A tyrosine on a helix of the target, flanked by other aromatic side chains, marks a site that also takes in a proline-rich loop and several polar residues. The target is 2-amino-4-hydroxy-6-hydroxymethyldihydropteridine pyrophosphokinase from Pseudomonadota, an enzyme of folate synthesis, and the binder is a 112-residue nanobody.

Target sequence: MSPPQSGYLLGIGSNINPVKNIGSIISLLLDHYPQLTLSRVLKIPPIGMNSQHDFLNVVVFIETNSSEADLKMICNAIEVQLGRDRNDPDRKHKDRPADLDILTKAQFPDDLDRPTNSITDEYFLYPLLEEIAAFLSGNSFSLTQTGVEITSDSLTFGQTATTINRDTGSSNKRII

Starting nanobody: EVQLVESGGGLVQAGGSLRLSCVASGITFSLKIAAWYRQPPGNERDWVATITKRSIDYADSVKGRFTVSRDNAKNTLYLQMNSLEPEDTATYYCWDLDAAIWGQGTLVTVSS

Here is the predicted structure of the unmutated complex.
């Protein structure tokens, strides 16, 4: 059995250039965290908002001892870098190039059976939360929809759950 | 192959009611997380309601007038539409999260 993994679950979404922007989000997170575990990437039509563009959504687990406040600062910086206008009074009802939401602190495998509705009210993330929990705990999971493939720099992910490690060599992944 | 087939649309007077059905077929398809959308003529598709295992959420414009229900034995999702208004005129679609598919739509026309 693997040792316990403690960290944070993030909900990540984009409906502006979503293939490119999801790839950029993951690359930017890897600049700060050496290992990410990802669910598959799902295409989800907008729910409760003034957009006609489908989202790509992914759940990410970051194993870290960082504080939630430090992680939040990094998430906010990534959103700003990718074009979020935080001064727009209507921003929550508009298209989003990057949306990073810290869902909860979590530990695996201990949280394998944690109810998804105790983690978020965003029910479109529930299959992805079940998948990543199963993946981190060594359990099987199935979903009819195959994920969307994302290729960014040297990274390929999105079709299935996976773990990605930071490239420690000379890399053009460094983003200001 | 998984298919979603909507039915029950038609012409109705303002203040009237219609019940739409969405039948899933083709395999052991689940409607655990499913939704209704609508596309008014000449406009883009709007979210109407979502049903999950535990909850049903509605767009503000339909709350109190529309009700979603599900019959698992028939693999069918329903949309009961009451107190219909001309602005409810649209093609109504169902959508399933697990299979990521849409139905073909059913047209609802509400005359004043």
């Amino acid at each position: 059995m693997s040792p316990p993994q403690s960290g944070y679950l993030l909900g990540i979404g984009s409906n502006i250039n979503p293939v490119k922007n999801i790839g950029s989000i993951i690359s930017l997170l890897l600049d700060h965290y050496p290992q990410l575990t990802l669910s598959r990437v799902l295409k989800i039509p907008p729910i409760g908002m003034n957009s006609q563009h489908d989202f790509l959504n992914v759940v990410v687990f970051i194993e870290t001892n960082s504080s939630e406040a430090d992680l939040k600062m990094i998430c906010n910086a990534i959103e700003v870098q990718l074009g979020r206008d935080r001064n727009d009074p209507d921003r929550k009802h508009k298209d989003r190039p990057a949306d990073l939401d810290i869902l909860t602190k979590a530990q695996f495998p201990d949280d394998l059976d944690r109810p998804t509705n105790s983690i978020t009210d965003e029910y479109f993330l529930y299959p992805l939360l079940e998948e990543i929990a199963a993946f981190l705990s060594g359990n099987s999971f199935s979903l009819t929809q195959t994920g969307v493939e994302i290729t960014s720099d040297s990274l390929t992910f999105g079709q299935t759950a996976t773990t990605i490690n930071r490239d420690t060599g000379s890399s053009n992944k460094r983003i200001i | 192959e998984v298919q979603l087939v909507e039915s029950g649309g038609g012409l109705v007077q303002a203040g009237g009611s219609l019940r739409l059905s969405c039948v899933a077929s083709g395999i052991t398809f689940s409607l655990k997380i499913a939704a209704w959308y609508r596309q008014p003529p000449g406009n883009e598709r709007d979210w109407v309601a979502t049903i999950t295992k535990r909850s049903i959420d509605y767009a503000d414009s339909v709350k109190g007038r529309f009700t979603v229900s599900r019959d698992n034995a028939k693999n069918t999702l329903y949309l009961q539409m009451n107190s219909l208004e001309p602005e409810d005129t649209a093609t109504y679609y169902c959508w399933d999260l697990d299979a990521a598919i849409w139905g073909q739509g059913t047209l609802v026309t509400v005359s004043s």

All structures here are computed, so every effect on binding is a prediction and not a measurement. Each variant is built on and compared with the template, the best design up to that point. Numbering runs sequentially along each chain and follows no antibody scheme. Residues belong to the binder unless assigned to the target.

## Variant 1: position 95

The CDR3 replacement p.Trp95Tyr is predicted to be damaging. Trp95 rests against target Ile44 and Pro45, whereas the variant has no reliably modelled binding position. The smaller ring may cover this nonpolar patch less well. The starting design remains the template.

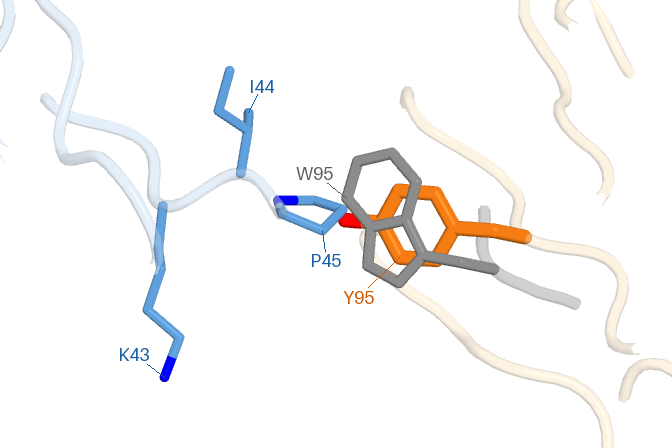
The p.Trp95Tyr replacement, with the old side chain in gray, the new one in orange, and target Lys43, Ile44 and Pro45 in blue. Throughout, dashed lines are the polar contacts of just the one model drawn; the text counts only contacts that most of the models share.

## Variant 2: position 50

In CDR2, p.Thr50Arg gives a predicted loss. Thr50 lies against the helical tyrosine, target Tyr123. With arginine the complex cannot be placed with confidence, possibly because a long, charged side chain fits poorly where a compact one sits. Thr50 stays.

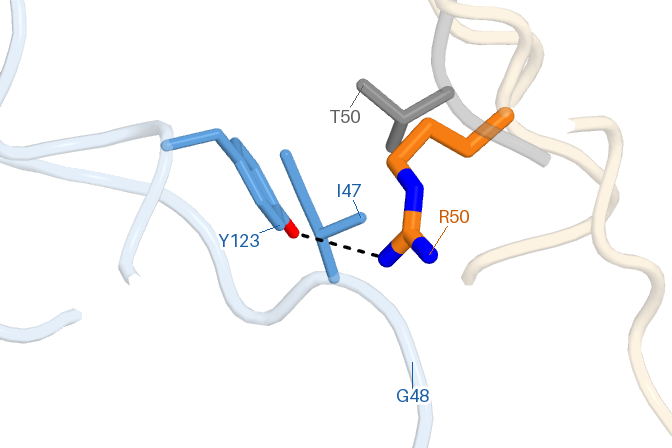
The p.Thr50Arg replacement beside target Ile47, Gly48 and Tyr123.

## Variant 3: positions 50, 97 and 100

Together, p.Thr50Ile, p.Leu97Met and p.Ala100Leu are predicted to be damaging. In the template, Thr50 meets target Tyr123 and Ala100 meets target Gln145, while Leu97 touches target Ile44 and Pro127 and makes a backbone hydrogen bond to target Gln145. The variant's arrangement is uncertain, and no single replacement can be blamed. None is kept.

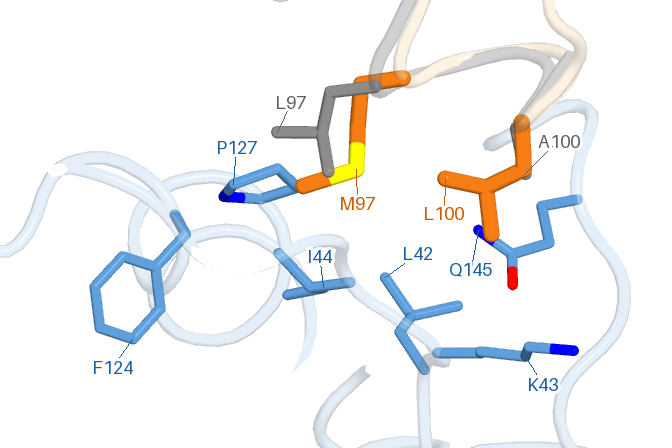
The p.Leu97Met and p.Ala100Leu replacements with target Ile44, Phe124, Pro127 and Gln145.

## Variant 4: positions 50, 54 and 57

Combining p.Thr50Tyr, p.Arg54Leu and p.Asp57Trp in CDR2 brings a predicted loss. Beforehand, Thr50 contacts target Tyr123, Asp57 grazes the same residue, and Arg54 brushes target Pro115 and Asn117. No dependable complex emerges afterwards. Two added rings could crowd the tyrosine, but their effects are not separated. The template is unchanged.

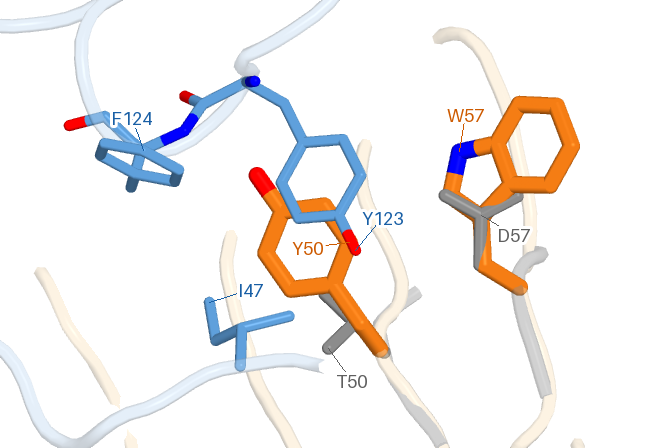
The p.Thr50Tyr and p.Asp57Trp replacements, laid onto the template's pose, with target Ile47, Tyr123 and Phe124.

## Variant 5: position 97

A predicted loss follows p.Leu97Phe in CDR3. Leucine fits against target Ile44 and Pro127, but the phenylalanine model is too uncertain to assign contacts. Both side chains are hydrophobic, which suggests that size or shape matters here. Leu97 is retained.

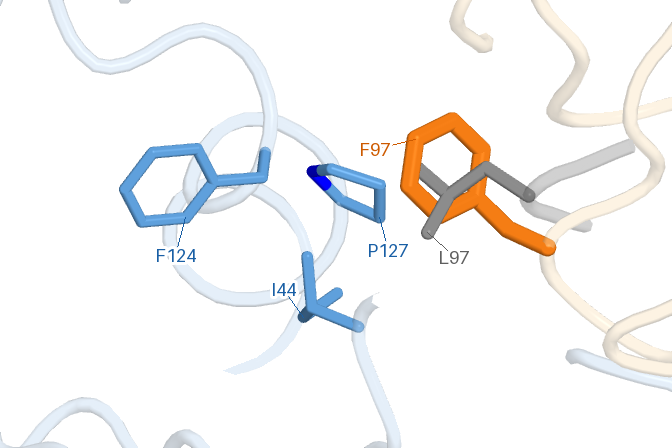
The p.Leu97Phe replacement among target Ile44, Phe124 and Pro127.

## Variant 6: position 100

Further along CDR3, p.Ala100Phe is predicted to be damaging. The small alanine sits against target Gln145, and the variant finds no convincing docking position. A bulky ring may be hard to accommodate beside this polar loop residue. The replacement is dropped.

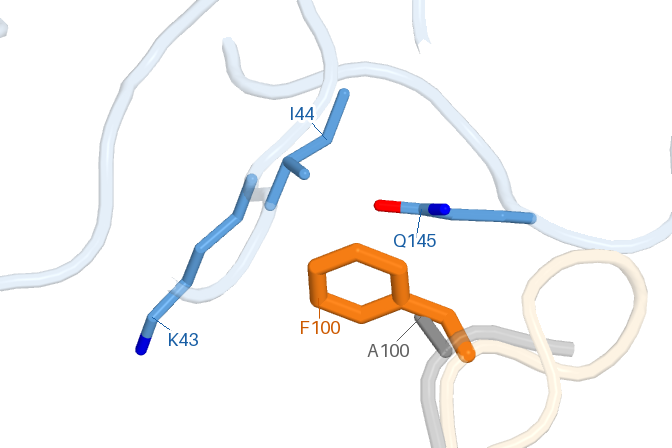
The p.Ala100Phe replacement, laid onto the template's pose, with target Lys43, Ile44 and Gln145.

## Variant 7: position 55

The CDR2 replacement p.Ser55Lys is predicted to be advantageous. Serine makes no consistent contact with the target, whereas lysine reaches target Tyr123. Its long hydrocarbon stem probably offers the ring a surface that serine is too short to supply. This variant becomes the template.

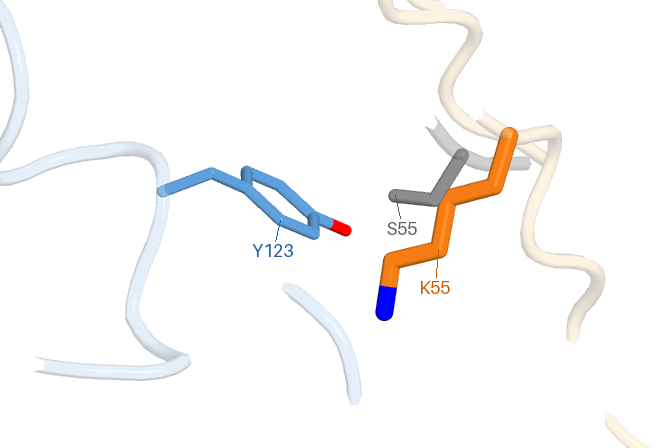
The p.Ser55Lys replacement beside target Tyr123.

## Variant 8: position 54

On its own, p.Arg54Leu is predicted to be tolerated. Leucine turns a glancing contact with target Asn117 into closer packing, but Ala99 loses its packing against target Thr144. The two changes may offset each other, and the template keeps Arg54.

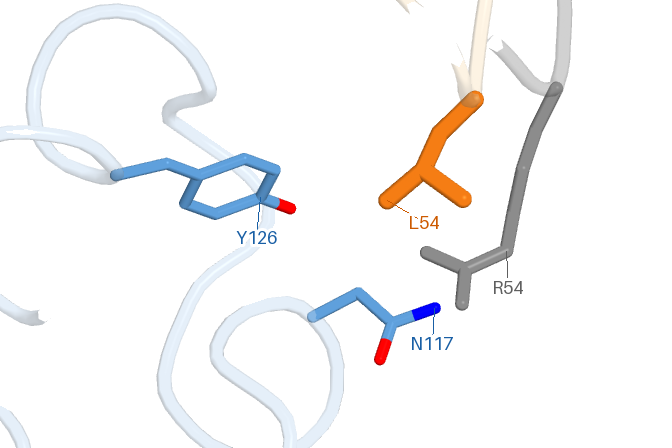
The p.Arg54Leu replacement with target Asn117 and Tyr126.

## Variant 9: position 98

In CDR3, p.Asp98Tyr gives a large predicted gain. Asp98 touches target Leu143 and shares a backbone hydrogen bond with target Gln145. Tyr98 instead lies against target Pro127 and Glu130 and hydrogen-bonds to the glutamate, while Ala99 loses its packing on target Thr144.

Tyrosine plausibly suits this helix because its ring covers the proline and its hydroxyl can donate to the carboxylate. Removing a negative charge near the glutamate may also help. This variant is the new template.

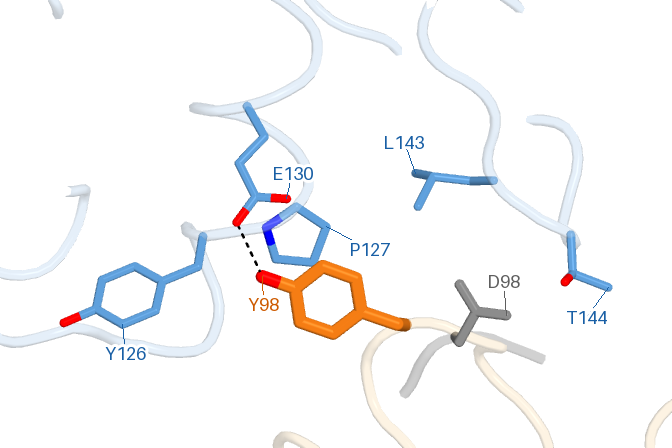
The p.Asp98Tyr replacement with target Tyr126, Pro127, Glu130, Leu143 and Thr144.

## Variant 10: position 57

The predicted effect of p.Asp57Glu is neutral. Aspartate scarcely reaches target Tyr123, while glutamate, one methylene longer, hydrogen-bonds to it. Arg54 meanwhile loses its packing against target Asn117, which may cancel any benefit. The template stays as it is.

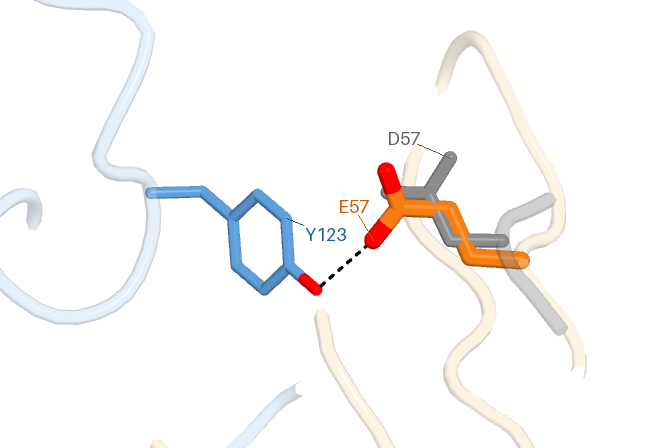
The p.Asp57Glu replacement next to target Tyr123.

## Variant 11: position 98

The replacement p.Tyr98Phe is predicted to be damaging. Phenylalanine still covers target Pro127 and Glu130 and adds target Tyr126, but it cannot form the hydrogen bond to the glutamate. Since the two side chains differ only by a hydroxyl, that bond appears to matter. Tyr98 stays.

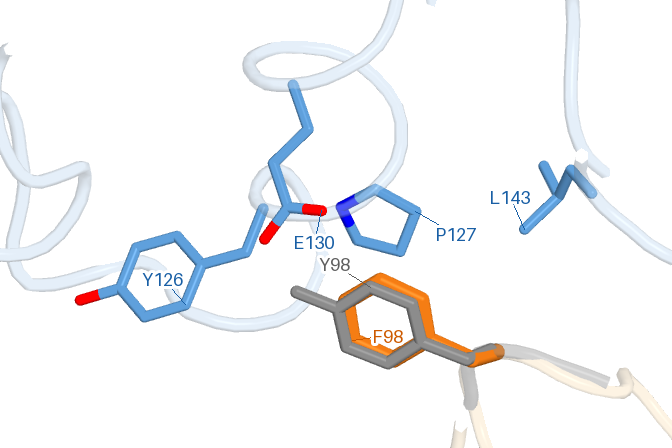
The p.Tyr98Phe replacement with target Tyr126, Pro127, Glu130 and Leu143.

## Variant 12: position 57

In CDR2, p.Asp57Tyr is predicted to be tolerated. The new ring settles against target Tyr123, which aspartate only skims, and Tyr98 picks up target Leu143. These added contacts do not explain the lack of improvement. The replacement is not carried forward.

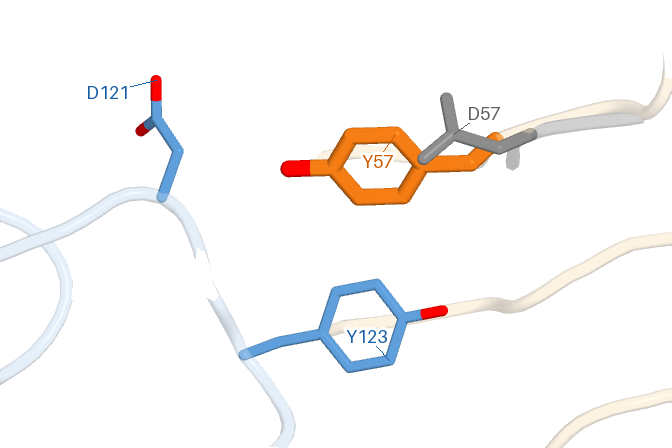
The p.Asp57Tyr replacement with target Asp121 and Tyr123.

## Variant 13: positions 98, 99 and 100

The CDR3 set of p.Tyr98Phe, p.Ala99Asn and p.Ala100Val produces a large predicted loss. Phe98 again gives up the hydrogen bond to target Glu130. Asn99 forms one to target Thr144, which alanine hardly touches, and Val100 keeps the contact with target Gln145. The loss exceeds that of p.Tyr98Phe alone, so one or both neighbours probably add a cost that the contacts do not reveal. All three are discarded.

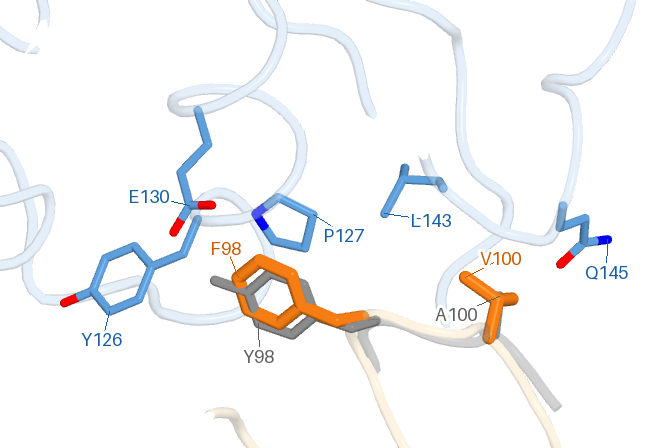
The p.Tyr98Phe and p.Ala100Val replacements with target Tyr126, Pro127, Glu130 and Gln145.

## Variant 14: position 50

Made on the current template, p.Thr50Arg is predicted to be strongly damaging. Arginine keeps threonine's contact with target Tyr123, adds a hydrogen bond to it and reaches target Ile47, while Arg54 loses its packing against target Asn117. Fitting a large, charged group beside these mostly nonpolar side chains may cost more than the new contacts return. Thr50 is retained.

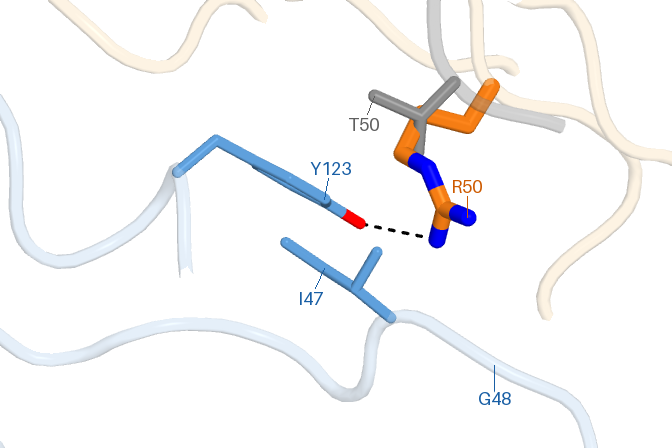
The p.Thr50Arg replacement among target Ile47, Gly48 and Tyr123.

## Variant 15: positions 56, 57 and 100

Together, p.Ile56Thr, p.Asp57Glu and p.Ala100Gly yield a predicted gain. Position 56 has no stable target contact before or after. Glu57 packs against and hydrogen-bonds to target Tyr123, which aspartate only grazes, and Gly100 keeps just a trace of alanine's contact with target Gln145. Elsewhere, Leu97 gains a backbone hydrogen bond to target Gln145, and Tyr98 gains contact with target Leu143.

Glycine might let CDR3 settle more closely, but no replacement can take sole credit, and p.Asp57Glu alone is neutral. All three enter the template.

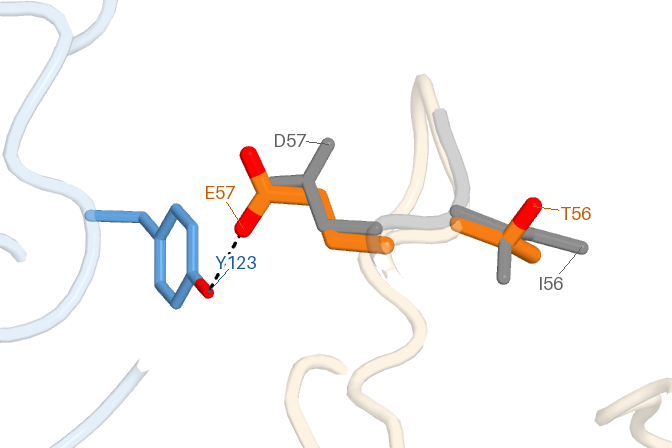
The p.Asp57Glu and p.Ile56Thr replacements with target Tyr123.

## Variant 16: position 52

The CDR2 replacement p.Thr52Ala is predicted to be tolerated. Alanine preserves the contact with target Tyr123, suggesting that the threonine hydroxyl is dispensable here. Thr50 loses a hydrogen bond to that tyrosine, while Leu97 gains contact with target Ile44 and Tyr98 gains a backbone-to-backbone hydrogen bond with target Gln145. The template keeps Thr52.

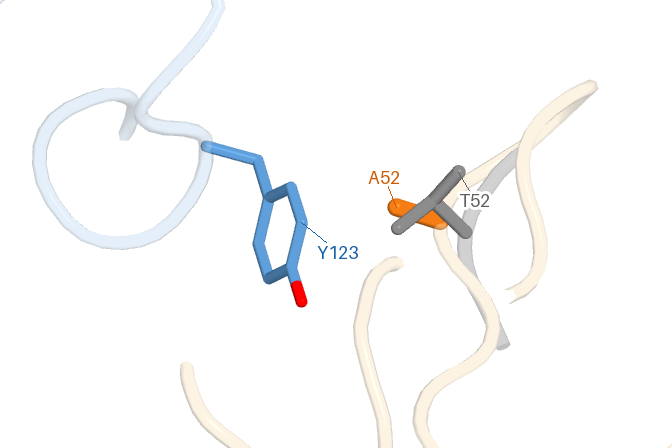
The p.Thr52Ala replacement beside target Tyr123.

## Variant 17: position 97

In CDR3, p.Leu97Trp causes a large predicted loss. Leucine lies against target Phe124 and Pro127, with its backbone bonded to target Gln145. Tryptophan spreads over target Ile44, Pro45, Ile47, Tyr123 and Phe124 but gives up target Pro127 and the backbone bond. Lys55 also loses target Tyr123, and Tyr98 loses target Leu143. The bulky ring seems to disturb the surrounding fit, consistent with the phenylalanine result. Leu97 stays.

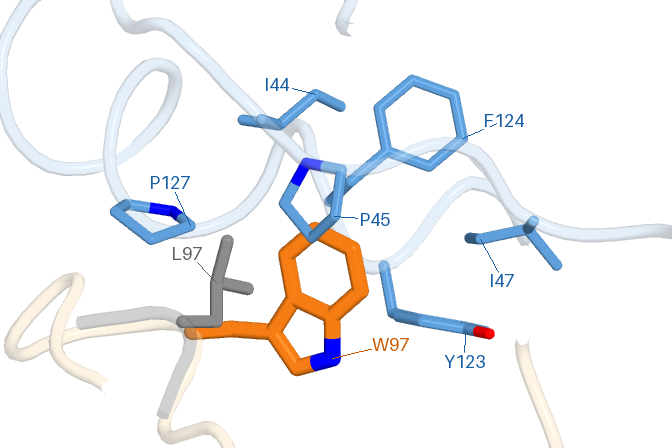
The p.Leu97Trp replacement with target Ile44, Pro45, Ile47, Tyr123, Phe124 and Pro127.

## The resulting design

Variant 15 is the best design overall, with a large predicted gain over the start and a confidently modelled interface. It carries p.Ser55Lys, p.Ile56Thr, p.Asp57Glu, p.Asp98Tyr and p.Ala100Gly.

Final nanobody: EVQLVESGGGLVQAGGSLRLSCVASGITFSLKIAAWYRQPPGNERDWVATITKRKTEYADSVKGRFTVSRDNAKNTLYLQMNSLEPEDTATYYCWDLYAGIWGQGTLVTVSS

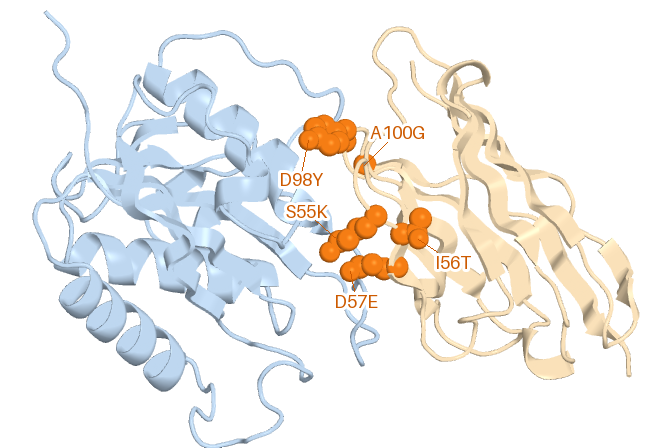
The whole final complex, with the target in pale blue, the binder in pale orange, and side chains that differ from the start as orange spheres.

The predictions favor a binder that engages three neighbouring patches. At the first, Tyr37, Trp95 and Trp102 set aromatic rings against target Pro45, with tryptophan preferred over tyrosine at position 95. Nearby, Trp47 covers target Ile47 and Gly48, and Glu44 meets target Gln52.

At the second, Ile33, Thr50, Thr52, Lys55 and Glu57 surround target Tyr123. The models favor a compact threonine at position 50 and the reach of lysine at 55. Position 52 accepts threonine or alanine, and 57 accepts aspartate, glutamate or tyrosine.

At the third, they favor leucine at position 97 against target Phe124 and Pro127, and tyrosine at 98, with its ring on target Pro127 and its hydroxyl bonded to target Glu130. A small residue at position 100 suits the space beside target Gln145. The predictions argue against arginine at 50, aromatic bulk at 97 or 100, and removal of the Tyr98 hydroxyl, even where such a replacement adds contacts.